The target is an ABM domain-containing protein from Actinomycetes.

Target sequence: MLIVAGKGYLDPEHREAFLAEVEASLRRTRAEPGCLDYAISADPVEPGRINVYERWESQEHLVAHLATVAQAPQPSPAVRDVEVMRYEISASGPLRL

Starting minibinder, 65 residues: SEEERERRRVRRFIRLMRRLLRRLRREGNKYYPIARKALRQLAELPKPTANQARRLARVFEDLLQ

Predicted starting complex, target first:
Amino acid sequence: MLIVAGKGYLDPEHREAFLAEVEASLRRTRAEPGCLDYAISADPVEPGRINVYERWESQEHLVAHLATVAQAPQPSPAVRDVEVMRYEISASGPLRL
Amino acid sequence: SEEERERRRVRRFIRLMRRLLRRLRREGNKYYPIARKALRQLAELPKPTANQARRLARVFEDLLQ
């Protein structure tokens, strides 16, 4: 199981329009095989920051998604300072305190 | 023309990806079927762009890393 998580930055005035533009792609991606979760959200602290969180059943599912996204039309506002990492996880479960 | 230059760039990336695809197959890479399908889909687009082709080629390169 993999997590893909990180951030990127837009001009603060363009963030809402960007999130509206990508909403349809979020819905499609959540329906893709092996997509367990997929979110792009406004950060409540830093203006212009967006946060990315994805969870995939396997690397095979993630690779298929990346190949699909490579061929998709690009969103109009360019995201800057993109920092998105892939994490391979060996175990997961409910948070235990 | 700009359209002709774009088509030439797309063809160049497709040729690169065909070479990378053969390498994926020779090395027994488990992502070969996904890569083959993705390249076929790109080639079937009515007007593929150089940016689309370049982005897919990067996925192929990452699979070989």
């Amino acid at each position: 199981m993999l997590i893909v998580a990180g951030k990127g930055y837009l001009d603060p005035e363009h963030r809402e329009a960007f999130l509206a533009e990508v909403e349809a792609s979020l819905r499609r991606t959540r329906a893709e095989p092996g997509c367990l979760d997929y979110a792009i959200s406004a950060d409540p602290v830093e203006p212009g920051r967006i946060n990315v969180y994805e969870r995939w059943e396997s690397q095979e599912h993630l690779v298929a998604h990346l190949a699909t996204v490579a061929q998709a039309p690009q969103p109009s506002p360019a995201v800057r300072d993109v920092e998105v990492m892939r994490y391979e996880i060996s175990a997961s479960g409910p948070l235990r305190l | 023309s700009e359209e002709e230059r774009e088509r030439r760039r797309v063809r160049r990336f497709i040729r690169l990806m065909r070479r990378l695809l053969r390498r994926l197959r020779r090395e027994g890479n488990k992502y070969y079927p996904i890569a083959r399908k993705a390249l076929r889909q790109l080639a079937e687009l009515p007007k593929p762009t150089a940016n689309q082709a370049r982005r897919l080629a990067r996925v192929f390169e990452d699979l070989l890393q």

Every structure and binding outcome here is a computed prediction, and none has been measured.

## Step 1: R55M

The binder mutation R55M gives a predicted loss against the starting design, our first template. Arg55, on the binder's third helix, hydrogen bonds to the backbone of target Val69 and rests against Ala70 and Gln74. Methionine is long and flexible too, but its side chain cannot donate that bond, which may be why the variant has no reliable placement on the target.

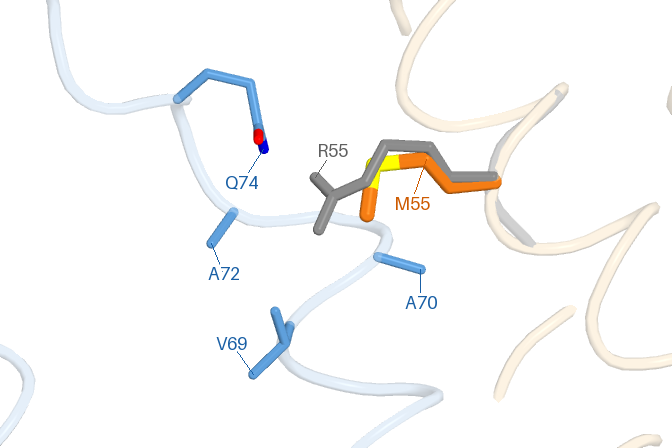
R55M laid onto the template's pose, with the old side chain in gray, the new one in orange, and target Val69, Ala70, Ala72 and Gln74 in blue. Dashes in these pictures mark polar contacts in a single prediction; some don't hold up in repeat predictions, and the text doesn't count them.

## Step 2: Y31F and L45H

Together, Y31F and L45H leave predicted binding about the same, so neither is kept. Tyr31, on the binder's second helix, lies against target Gln59, Glu60 and Val63 and hydrogen bonds to Gln59. Phenylalanine preserves the packing without the bond, suggesting that the ring matters more than the hydroxyl. In a binder loop, Leu45 only grazes target Gln71, and histidine there makes no consistent contact.

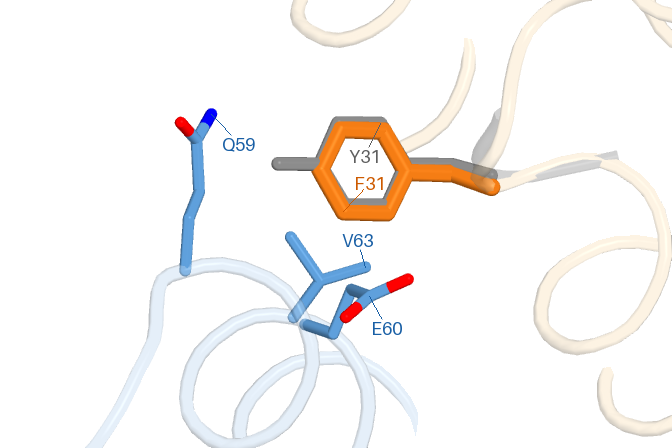
Y31F beside target Gln59, Glu60 and Val63.

## Step 3: I34R and L45D

Pairing I34R with L45D brings a predicted loss. Binder Ile34 sits against target Glu60 and Ala64. An arginine might seem a good partner for that glutamate, but no dependable complex emerges. Both mutations trade a hydrophobic side chain for a charged one, and either could be responsible.

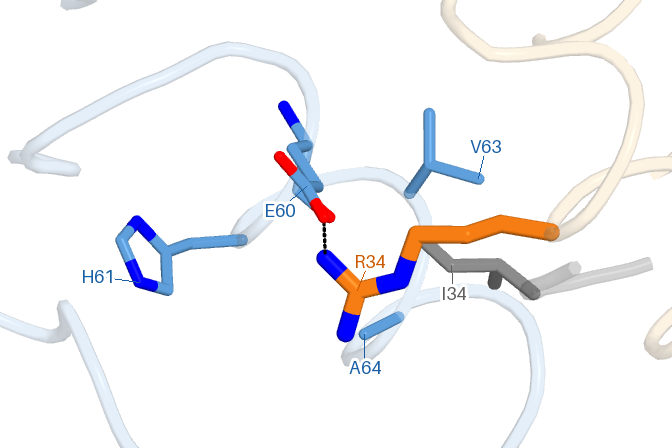
I34R with target Glu60, His61, Val63 and Ala64.

## Step 4: R7K

R7K makes no real difference to the prediction, and the template stays. Neither side chain has a lasting contact with the target from this spot on the binder's first helix, and the swap preserves the positive charge.

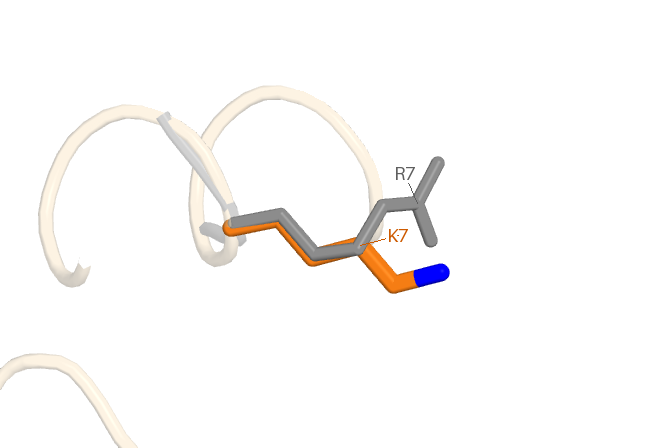
R7K, with the old binder laid onto the new pose and no target residue near enough to draw.

## Step 5: A38L

A predicted loss follows from A38L. Binder Ala38, on the second helix, lightly brushes target Ala67 and Gln71. A larger side chain could in principle add packing, but the leucine variant cannot be placed with confidence. There is probably too little room for it.

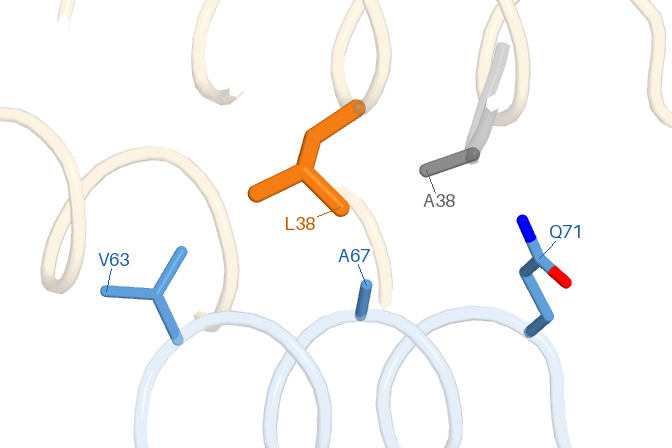
A38L near target Val63, Ala67 and Gln71.

## Step 6: Y31K and L45S

Y31K with L45S comes out as a predicted loss. Lysine removes the binder ring that lies across target Gln59, Glu60 and Val63, and the docking becomes uncertain. Since phenylalanine is tolerated here, the missing ring is a plausible cause, though the serine in the loop may contribute.

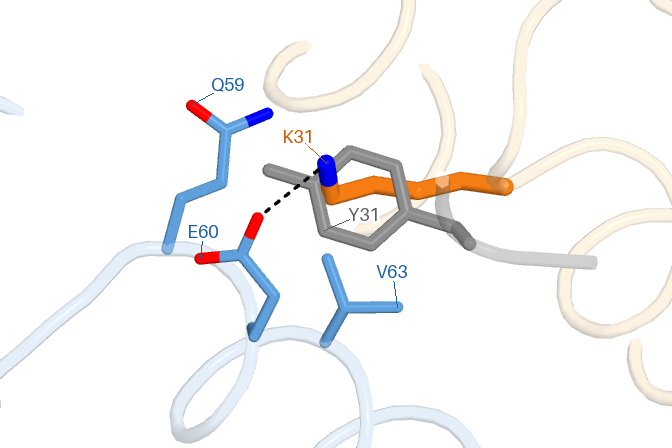
Y31K beside target Gln59, Glu60 and Val63.

## Step 7: R58E

Reversing a charge with R58E produces a predicted loss. Binder Arg58 has no persistent partner on the target, so direct contacts do not explain the result. The mutation might disturb the third helix or weaken a general attraction to the acidic target.

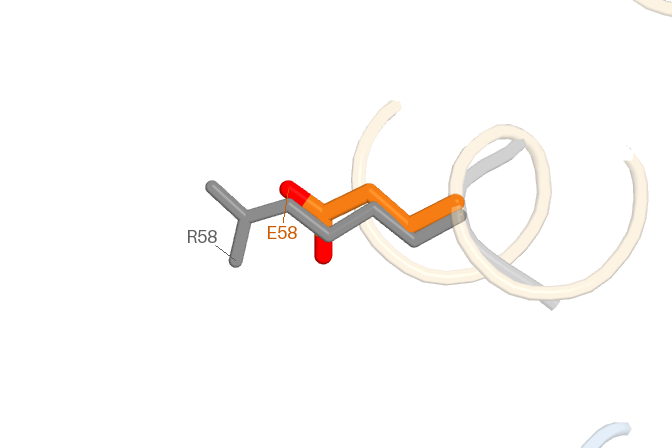
R58E laid onto the template's pose, with no target residue close enough to show.

## Step 8: R55L

R55L registers a predicted loss. Like methionine, leucine offers hydrophobic surface but cannot replace the arginine's hydrogen bond to the backbone of target Val69, and no convincing complex forms. Both results point to the polar tip of binder Arg55 as important.

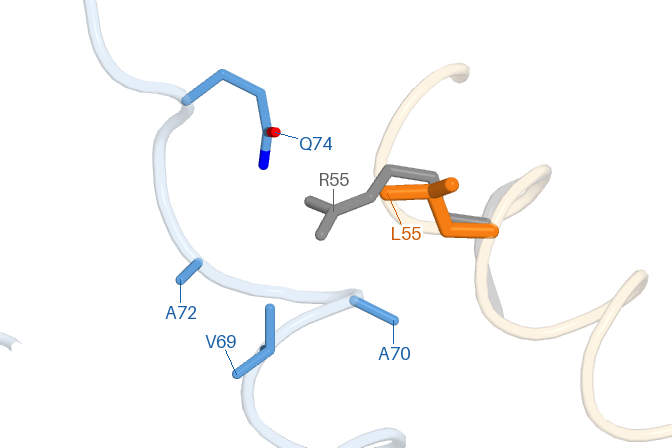
R55L laid onto the template's pose, with target Val69, Ala70, Ala72 and Gln74.

## Step 9: R36K

With R36K, predicted binding holds level, and the mutation is not carried forward. Binder position 36 shares a helix with Tyr31 and Ile34, yet neither arginine nor lysine there engages the target consistently.

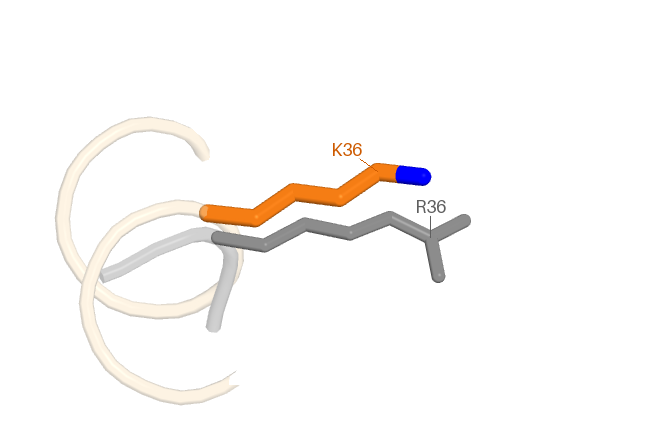
R36K, with no target residue within drawing distance.

## Step 10: L42V

L42V leads to a predicted loss. Binder Leu42, near the end of the second helix, presses against target Gln71 and hydrogen bonds to it through its own backbone. The valine variant has no clear binding mode. Valine is shorter and less comfortable in a helix, so it may lose the packing or shift that backbone.

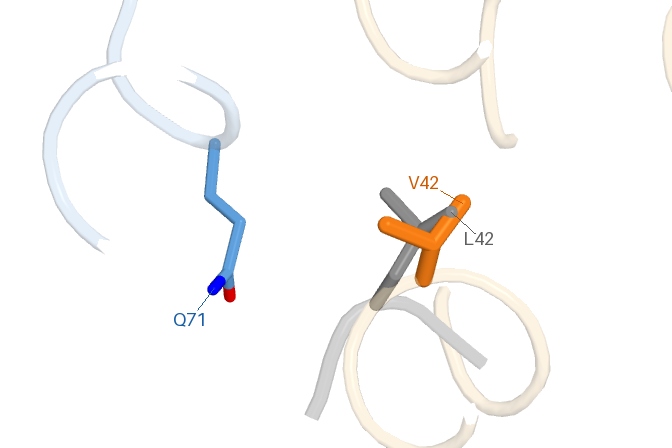
L42V next to target Gln71.

## Step 11: L42F

L42F delivers a predicted gain and becomes the template. Phenylalanine keeps both the backbone hydrogen bond and the packing with target Gln71. Nearby, binder Leu56 now reaches Gln71 too, while binder Arg55 gives up its packing against target Val69. Read alongside the valine result, this suggests that a broad side chain helps enclose the glutamine.

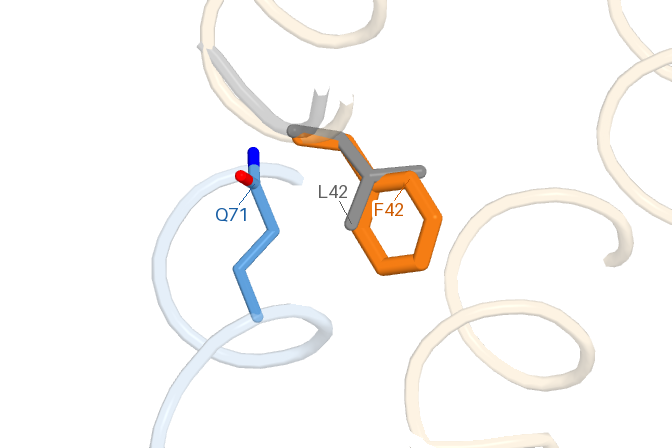
L42F next to target Gln71.

## Step 12: K30Y and Y31R

Combining K30Y and Y31R causes a large predicted loss. In the template, binder loop residue Lys30 forms a salt bridge with target Glu60, while Tyr31 covers target Gln59, Glu60 and Val63. The variant removes the charge from one position and the ring from the other, and its placement is unreliable. Having the same kinds of chemistry in reverse order appears to be no substitute, although the two effects cannot be separated.

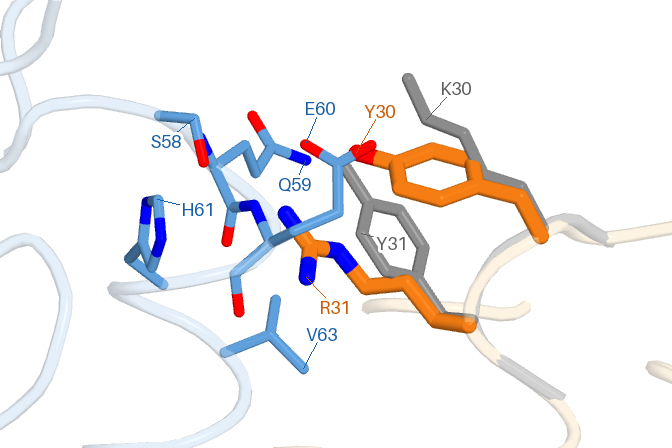
K30Y and Y31R laid onto the template's pose, with target Ser58, Gln59, Glu60, His61 and Val63.

## Step 13: L56Y

For L56Y, the predicted loss is large. Binder Leu56, on the third helix, fits against target Ala67, Ala70 and Gln71. Alanines let a neighbouring helix come close, so a bulky tyrosine with a polar tip probably crowds this surface. The modelled complex is too uncertain to confirm that.

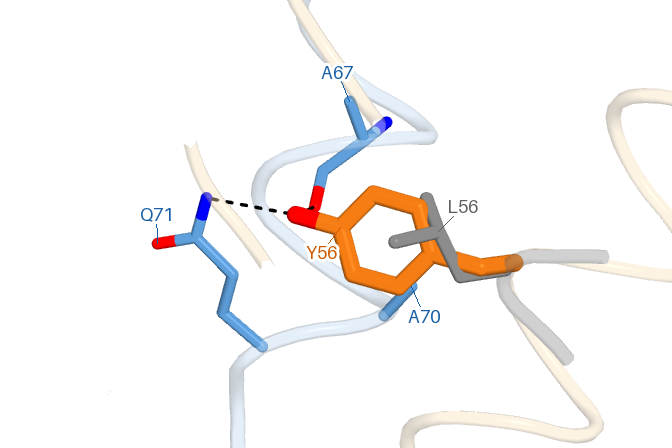
L56Y among target Ala67, Ala70 and Gln71.

## Step 14: A38S and R55E

A38S plus R55E ends in a steep predicted loss. In this template, the backbone of binder Ala38 hydrogen bonds to target Gln71, and Arg55 bonds to the backbone of target Val69 and Ala72. Glutamate cannot donate hydrogen bonds to backbone carbonyls and tends to repel them. That makes R55E the likelier cause, but A38S is not tested alone.

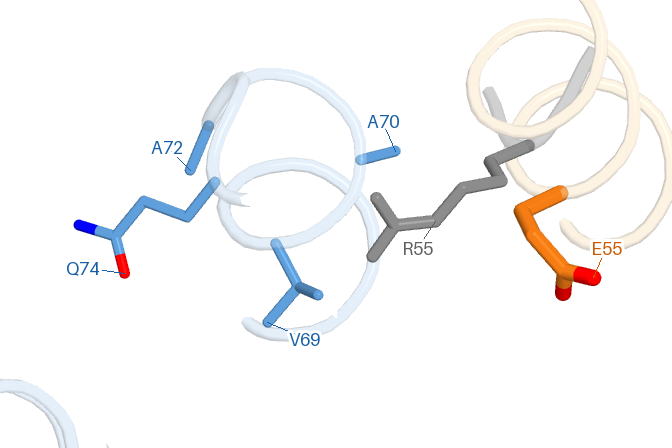
R55E with target Val69, Ala70, Ala72 and Gln74.

## Step 15: L45K

L45K earns a predicted gain and joins the template. Lysine, like leucine before it, only skims target Gln71, so the contacts offer no clear explanation. A flexible, positive side chain may simply suit this binder loop, given the target's overall negative charge.

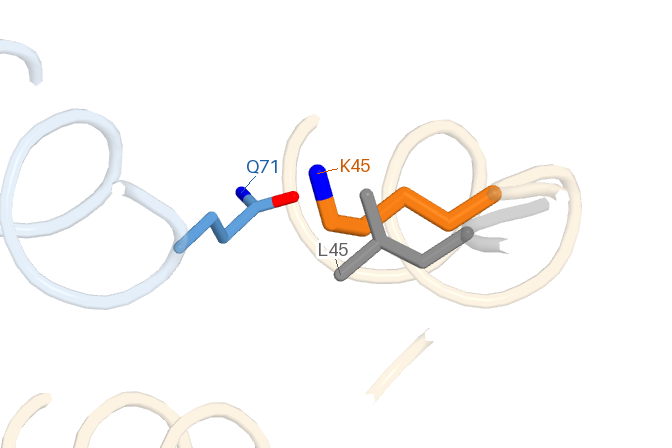
L45K near target Gln71.

## Step 16: M17L and N51D

Making M17L and N51D together yields a predicted gain, and both are carried forward. Binder position 17, on the first helix, has no regular target contact before or after. Position 51, early in the third helix, makes only glancing contact with target Gln74 as either residue. The benefit could lie within the binder, since leucine favors helices and aspartate often stabilizes their first turn, but neither mutation can be credited individually.

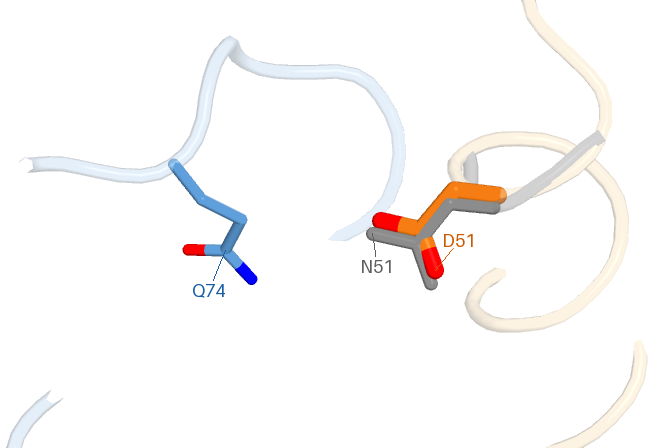
N51D near target Gln74.

## Step 17: A57I

A57I is essentially neutral in the prediction, leaving the template as it is. Neither alanine nor isoleucine at this third-helix position keeps contact with the target. Binder Val59 does lose its packing against target Leu66, which hints that this contact is not critical.

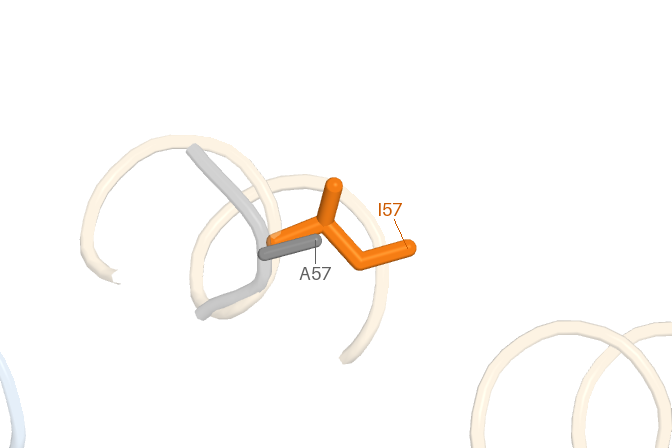
A57I, with no target residue near enough to appear.

## Step 18: K45R and R55E

A large predicted loss comes with K45R and R55E. In the current template, binder Lys45 hydrogen bonds to the backbone of target Gln71. Binder Arg55 bonds to the backbone of target Val69, Ala70 and Ala72 and lies against Ala70 and Gln74. K45R preserves a positive charge and a donor, whereas R55E removes both. The earlier losses at position 55 cast suspicion on the glutamate without clearing K45R.

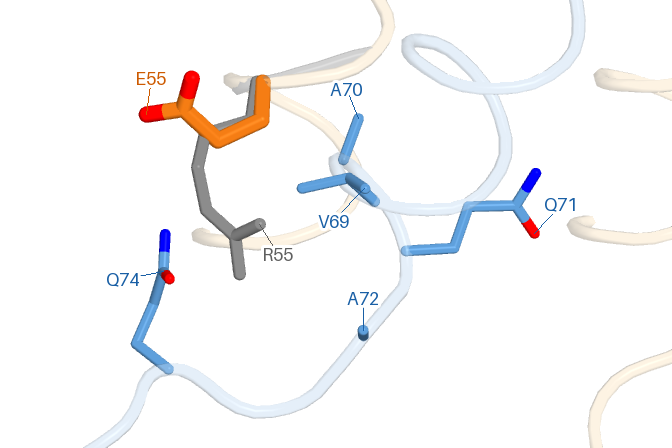
R55E laid onto the template's pose, with target Val69, Ala70, Gln71, Ala72 and Gln74.

## Step 19: F42R

F42R results in a heavy predicted loss. Binder Phe42 leans on target Gln71 and bonds to it through the backbone, whereas the arginine variant settles into no trustworthy arrangement. Size alone seems insufficient here: arginine is long, but it lacks the hydrophobic bulk of leucine or phenylalanine.

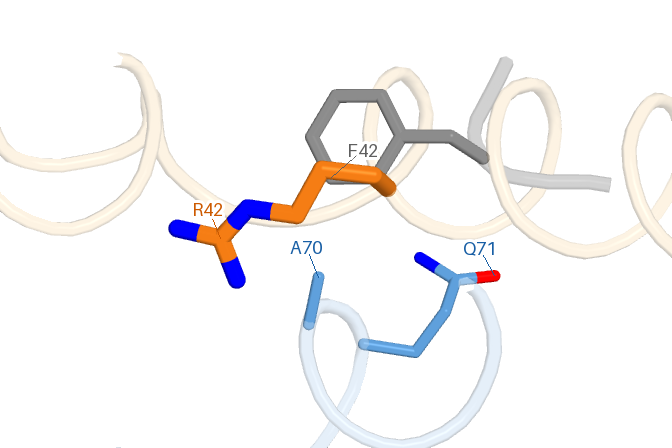
F42R beside target Ala70 and Gln71.

## The final design

The best design is the template from step 16, carrying M17L, L42F, L45K and N51D. It shows a large predicted gain over the start, and its interface is modelled with confidence.

Final sequence: SEEERERRRVRRFIRLLRRLLRRLRREGNKYYPIARKALRQFAEKPKPTADQARRLARVFEDLLQ

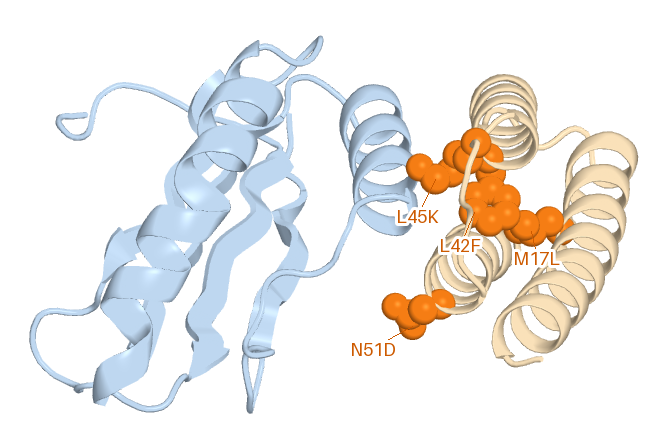
The whole final complex, with the target in pale blue, the binder in pale orange and the side chains that differ from the start as orange spheres.

## What this target wants

The predictions favor a binder that lays its second and third helices along the target helix from Gln59 to Gln71 and reaches the loop beyond it.

Target Gln71 is the focus. Binder Ala38 and Phe42 hydrogen bond to it through their backbones, Lys45 and Gln52 bond to its backbone, and Phe42, Gln52 and Leu56 close around it. Among the residues tried, the predictions prefer a small alanine at binder position 38, a large hydrophobic ring at 42, lysine at 45 and leucine at 56. They also favor arginine at 55, which donates hydrogen bonds to the backbone where the target helix ends. Every variant that replaces it shows a predicted loss.

At the other end, around target Gln59, Glu60, Val63 and Ala64, the favored designs keep an aromatic ring at binder position 31, isoleucine at 34 and lysine at 30. Binder Leu63 and Val59 add hydrophobic contact with target Val63 and Leu66, respectively, though like Gln52 they are never varied.

The predictions argue against extra bulk at binder positions 38 and 56, a short or charged side chain at 42, a nonpolar one at 55, and glutamate at 58. Glutamate at 55 and positive charges at 31 or 34 also look unfavorable, although that evidence comes only from paired mutations.